The target is a translation elongation factor EFTu/EF1A C-terminal domain-containing protein from Bacteroidota.

Target sequence: MNSDFLIVKAKFTLYPTDEGGRKTPIVSGYRPDHVFEYKENSDDLIMAYVGDVNFEGQESLSPGESVMATIRFLRHGDIERFMQIGRVWWIHEARNRIGEAEIITI

Starting nanobody, numbered sequentially along the chain: QVQLQESGGGLVEAGGSLRLSCLGSGLISRFVSVGWFRQAPGKEREFVASILTSLSNTNYADSVKGRFTISRDNAKNTVYLQMSSLKPEDTAVYYCAGKRGLEWSVWGQGTQVTVSS

All structures and binding outcomes here come from computation, and none has been measured.

Think of Arg30Lys, in the binder's CDR1, as a predicted downgrade to binding. Arg30 rests against target Tyr38 and Trp90 and hydrogen-bonds to Trp90 through its backbone, while the lysine variant has no reliable pose. The charge is conserved, so the loss may be arginine's flat guanidinium group, which suits aromatic neighbors.

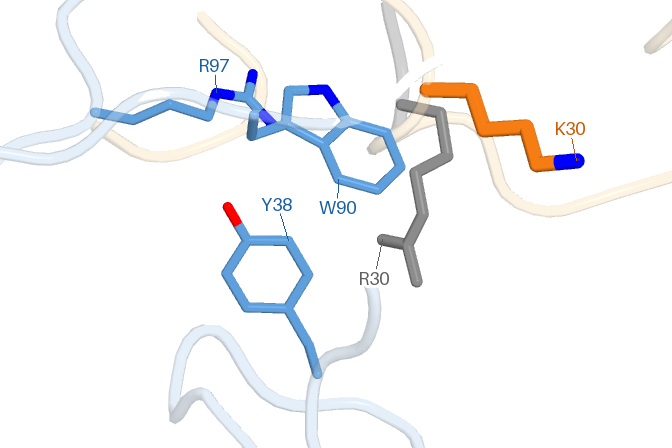
Arg30Lys beside target Tyr38, Trp90 and Arg97, with the old side chain gray, the new one orange and target residues blue. Dashes in these pictures mark polar contacts in a single prediction; the text counts only contacts that most of the models share.

For the Phe31Leu variant, also in CDR1, predicted binding deteriorates. Phe31 only grazes target Arg97, yet with leucine the complex becomes uncertain. So little contact does not explain the result; the ring may help shape the loop.

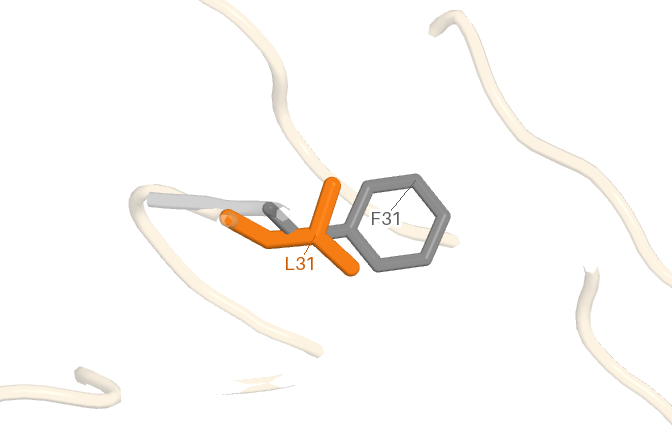
Phe31Leu, with no target residue near enough to draw.

Next come Leu52Arg in CDR2 and Trp104Tyr in CDR3; the computed verdict is strongly detrimental. Leu52 packs against target Glu19, and Trp104 makes no lasting contact with the target. The variant has no dependable pose, and the two mutations' effects cannot be separated.

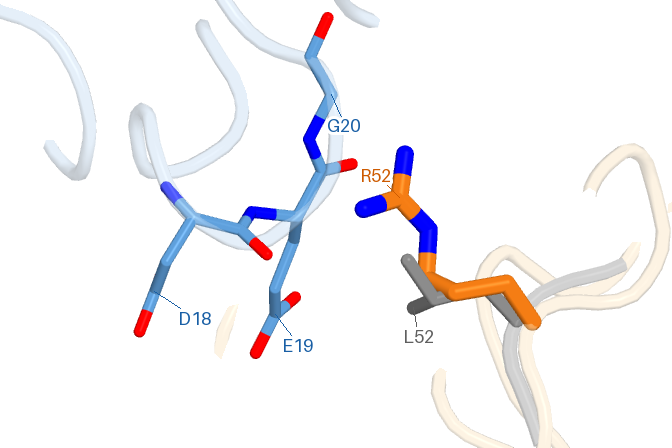
Leu52Arg laid onto the earlier design's pose, near target Asp18, Glu19 and Gly20.

Think of Ser29Arg in CDR1 as an expected upgrade to binding. Ser29 offers only a backbone hydrogen bond to target Arg97. Arginine keeps it and reaches a target loop, where it hydrogen-bonds to the backbone of Asn41 and Ser42, leans on Ser42 and forms a salt bridge with Asp43. That extra reach likely explains the gain, and this becomes the best design so far.

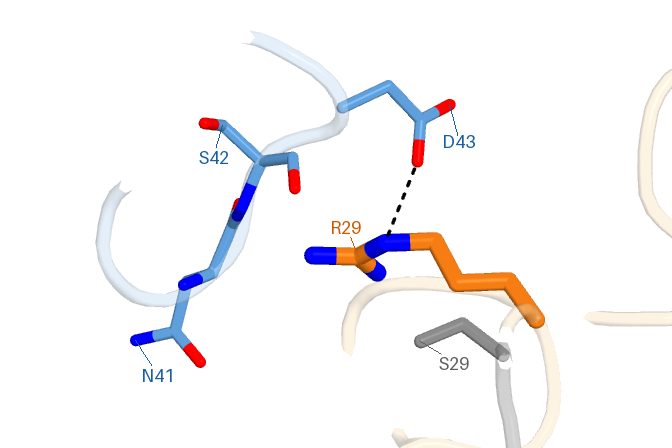
Ser29Arg beside target Asn41, Ser42 and Asp43.

With Val32Tyr in CDR1, modelled binding weakens. Tyrosine keeps valine's contact with target Tyr15 and adds packing and a hydrogen bond at target Glu19. However, binder Phe31 loses its backbone hydrogen bond to target Arg97, binder Leu52 leaves Glu19, and binder Arg30 comes near the like-charged target Arg87. The larger ring seems to displace its neighbors, and Val32 stays.

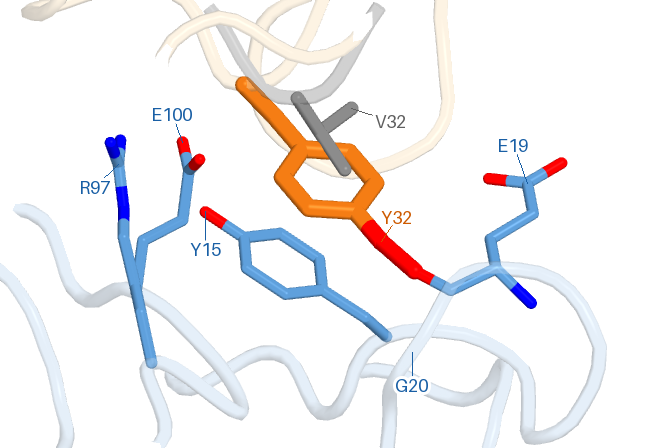
Val32Tyr among target Tyr15, Glu19, Gly20, Arg97 and Glu100.

For Arg29Tyr together with Gly101Ala in CDR3, the computed verdict is beneficial. Tyr29 gives up the salt bridge to target Asp43 but keeps the hydrogen bonds and lies against Asn41 and Ser42. Binder Ala101 retains glycine's backbone bond to target Glu100 and adds packing against Thr13 and Glu100. Either mutation could be responsible, and both enter the best design so far.

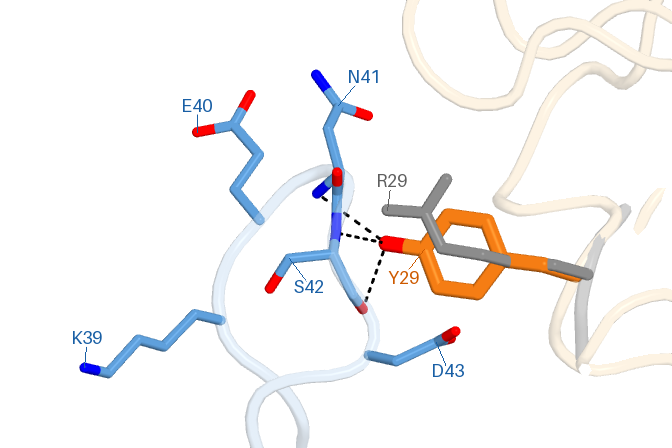
Arg29Tyr along the target loop from Lys39 to Asp43.

Think of Arg30Trp with Arg100Trp as a large predicted downgrade. Binder Arg30 had contacted target Tyr38 and Trp90, close to the like charge of Arg97. Binder Arg100, in CDR3, had packed against target Val88 and formed a salt bridge with Glu100. No trustworthy pose emerges; the missing salt bridge is a plausible cause, though this pair alone cannot establish it.

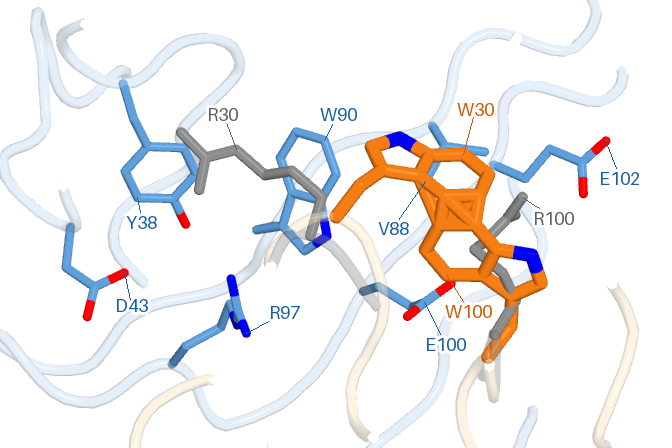
Arg30Trp and Arg100Trp laid onto the earlier design's pose, near target Tyr38, Val88, Trp90, Arg97 and Glu100.

For Val32Tyr, now on the design carrying Tyr29 and Ala101, predicted binding deteriorates sharply. Valine's contact with target Tyr15 gives way to an uncertain complex. Two losses on different backgrounds suggest that there is too little room here for tyrosine.

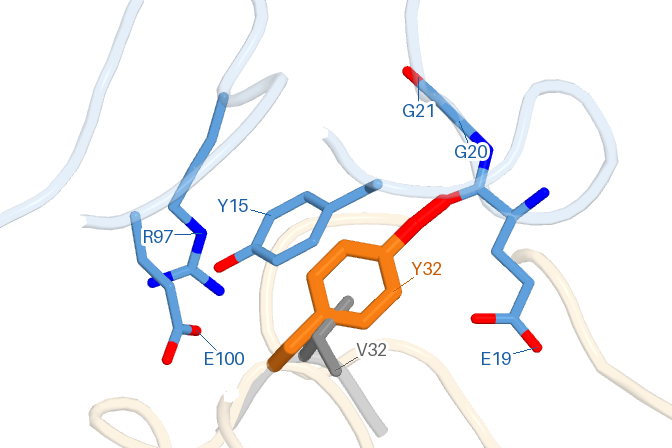
Val32Tyr near target Tyr15, Glu19, Gly20, Gly21 and Arg97.

On Ala101Leu, the computed verdict is strongly detrimental. Leucine keeps the backbone bond to target Glu100, but leaves Thr13 and lies along target Glu100, Ala101 and Glu102. Meanwhile binder Lys99 stops packing against target Glu19, and binder Arg100 loses its salt bridge to Glu100. The extra bulk probably pushes CDR3 out of place.

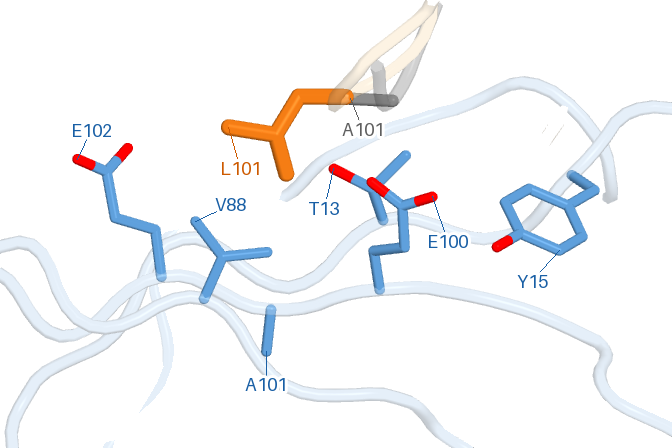
Ala101Leu near target Thr13, Glu100, Ala101 and Glu102.

Think of Leu102Tyr in CDR3 as a major downgrade in expected binding. Leu102 nestles among target Thr13, Pro16, Gly64 and Glu65, whereas the tyrosine variant cannot be placed with confidence. A long, rigid ring may fit poorly where a branched aliphatic side chain sits well.

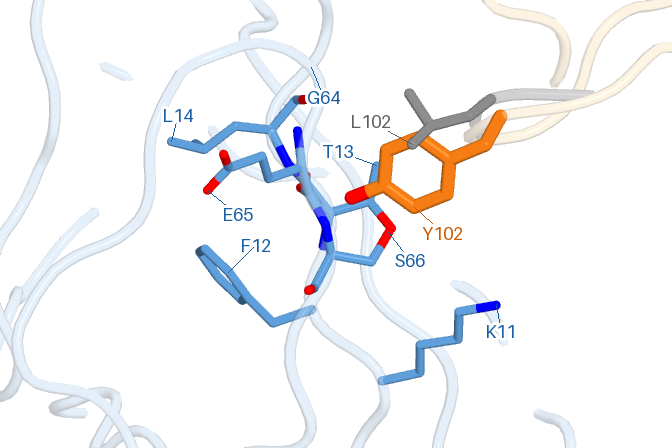
Leu102Tyr laid onto the earlier design's pose, near target Thr13, Leu14, Gly64, Glu65 and Ser66.

For Arg30Trp alone, binding to the target is predicted to improve. Tryptophan still packs against target Trp90, though the Tyr38 contact and the backbone bond go, and binder Tyr29 shifts from target Asn41 toward Asp43. A flat, neutral ring plausibly suits Trp90 while removing repulsion from target Arg97. This is now the best design so far, and it points to Arg100Trp as the liability in the earlier pair.

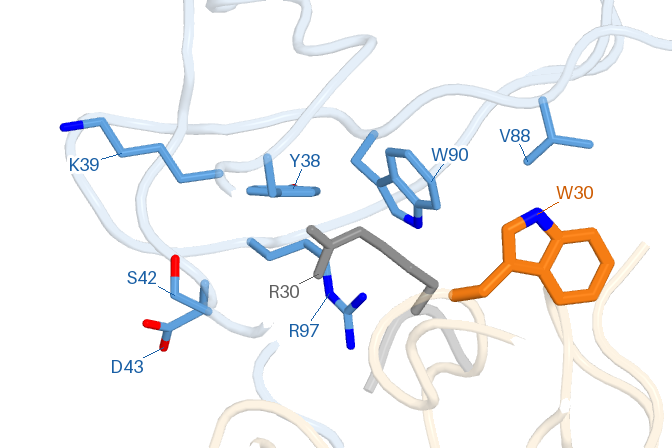
Arg30Trp near target Tyr38, Asp43, Val88, Trp90 and Arg97.

Tyr29Ser with Ala101Gly restores two starting residues; the modelled verdict is strongly detrimental. Tyr29 had been resting against target Tyr38, Asp43 and Arg97, and binder Ala101 against target Thr13 and Glu100. With both side chains trimmed, no reliable pose remains, and the loss cannot be divided between them.

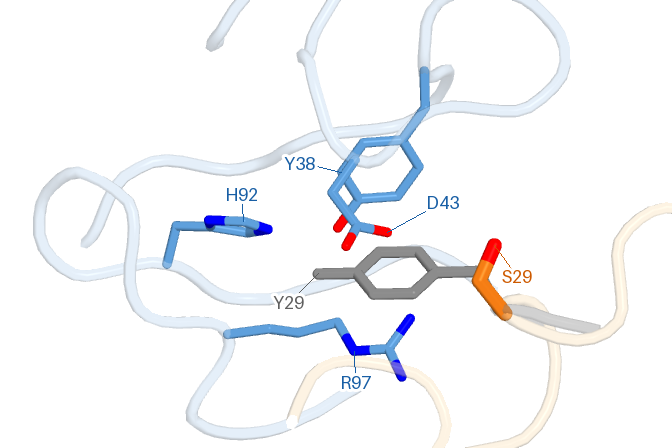
Tyr29Ser near target Tyr38, Asp43, His92 and Arg97.

Think of Arg100Asn with Leu102Met as a steep predicted downgrade. Binder Arg100 now forms salt bridges with both target Glu100 and Glu102, which short, neutral asparagine cannot do. Methionine also replaces the branched leucine beside target Thr13 and Pro16. The complex becomes uncertain, and either mutation could be the cause.

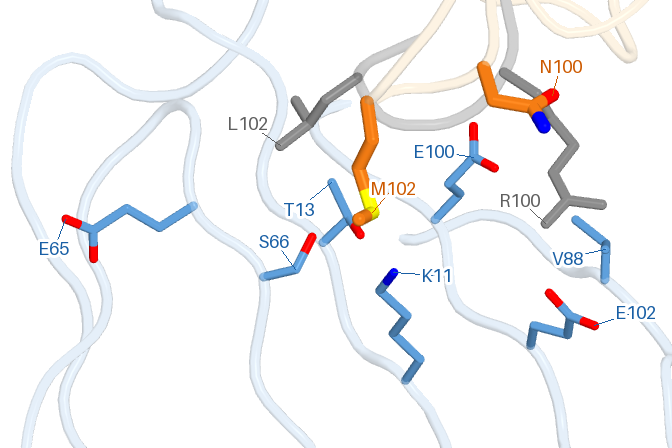
Leu102Met and Arg100Asn laid onto the earlier design's pose, near target Thr13, Glu65, Val88, Glu100 and Glu102.

For Tyr29Ser by itself, computed binding falls steeply. The backbone bond to target Arg97 survives, but the packing against Tyr38, Asp43 and Arg97 disappears. Serine appears too small for this site, and the mutation is costly even with binder Ala101 in place.

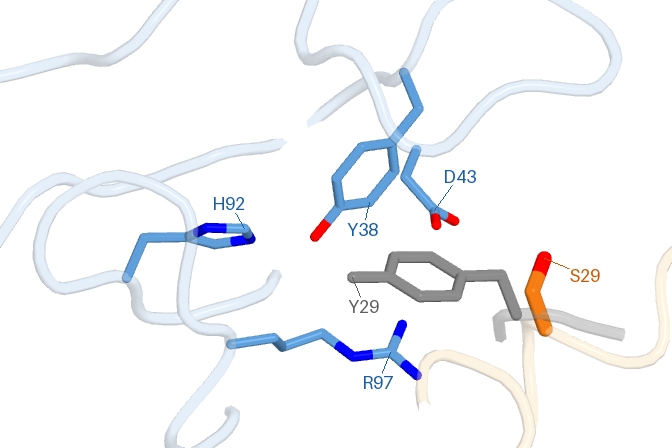
Tyr29Ser beside target Tyr38, Asp43, His92 and Arg97.

On Tyr29Leu, the predicted verdict is inconsequential. Like serine, leucine keeps only the backbone bond to target Arg97, so the contacts do not explain why it fares better. Side-chain bulk may matter more here than any particular interaction. Tyr29 stays.

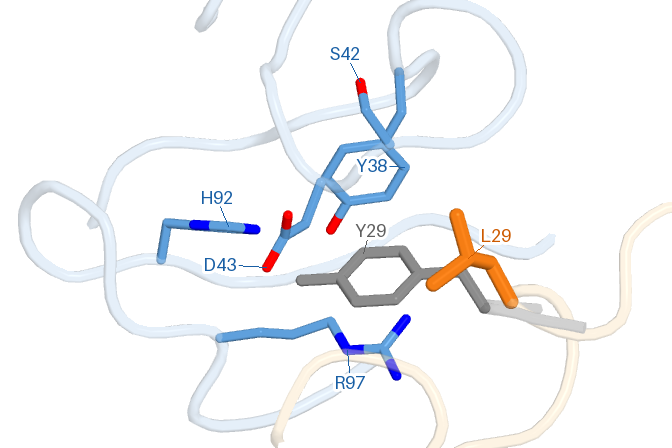
Tyr29Leu near target Tyr38, Ser42, Asp43, His92 and Arg97.

Think of Leu52Arg alone as a large downgrade to modelled binding. Arginine keeps leucine's packing against target Glu19 and adds hydrogen bonds to the backbone of Glu19 and Arg97. It forms no salt bridge, though, and brings its positive charge close to Arg97, a repulsion that may outweigh the new bonds. This mutation could also account for the earlier loss alongside Trp104Tyr.

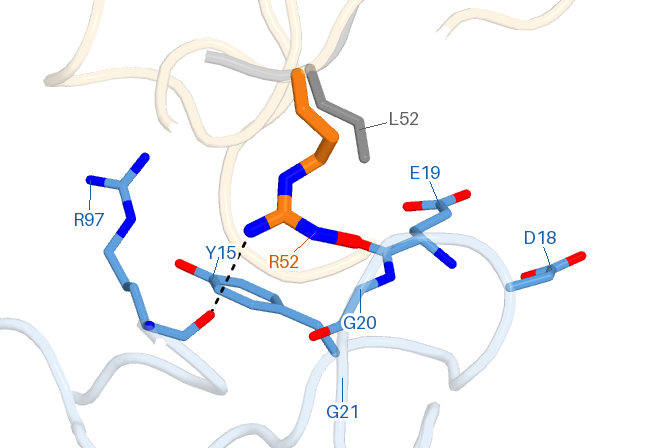
Leu52Arg near target Tyr15, Asp18, Glu19, Gly20 and Arg97.

For the Leu27Tyr variant in CDR1, predicted binding persists about unchanged. Leucine touches target Asn41, and tyrosine extends the contact to Ser42. The added contact with this polar loop seems to be worth little, and Leu27 stays.

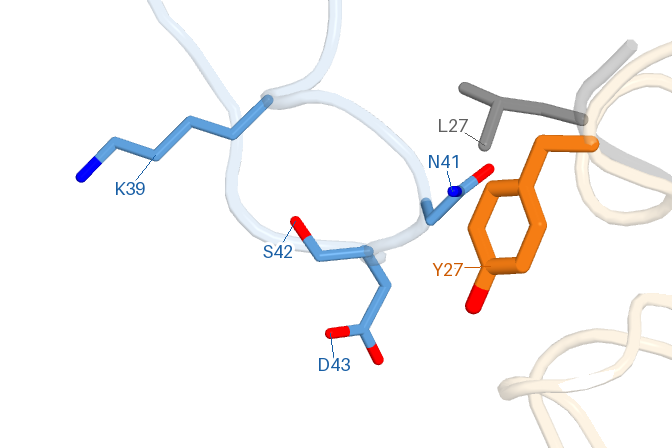
Leu27Tyr near target Lys39, Asn41, Ser42 and Asp43.

The best design overall carries Ser29Tyr, Arg30Trp and Gly101Ala. It is predicted to bind far better than the starting nanobody, with a confidently modelled interface.

Final sequence: QVQLQESGGGLVEAGGSLRLSCLGSGLIYWFVSVGWFRQAPGKEREFVASILTSLSNTNYADSVKGRFTISRDNAKNTVYLQMSSLKPEDTAVYYCAGKRALEWSVWGQGTQVTVSS

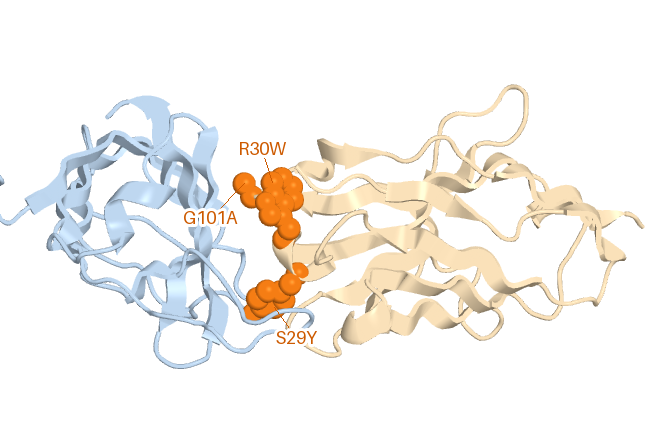
The whole final complex, with the target pale blue, the binder pale orange and the side chains that differ from the start as orange spheres.

In CDR1, the predictions favor a substantial side chain at binder position 29, near target Tyr38 and Asp43, with tyrosine and leucine about equal and serine much poorer. Position 30 does best with a flat, neutral tryptophan against target Trp90. Phenylalanine is preferred to leucine at 31, and compact valine to tyrosine at 32, beside target Tyr15. Position 27 accepts leucine or tyrosine.

Target Arg97 is a hub, hydrogen-bonding to the binder's backbone at 29 and 31 and to Thr53 in CDR2. The predictions favor neutral residues around it, including leucine at binder position 52. They favor positive charge in CDR3 instead, where binder Arg100 pairs with target Glu100 and Glu102; binder Lys99, never varied, pairs with target Glu19. A small residue at 101 and leucine at 102 complete the fit around target Thr13.

The changes the predictions disfavor are added bulk at binder positions 32, 101 and 102, a return to serine at 29, positive charge beside target Arg97 and, probably, removal of binder Arg100's salt bridges.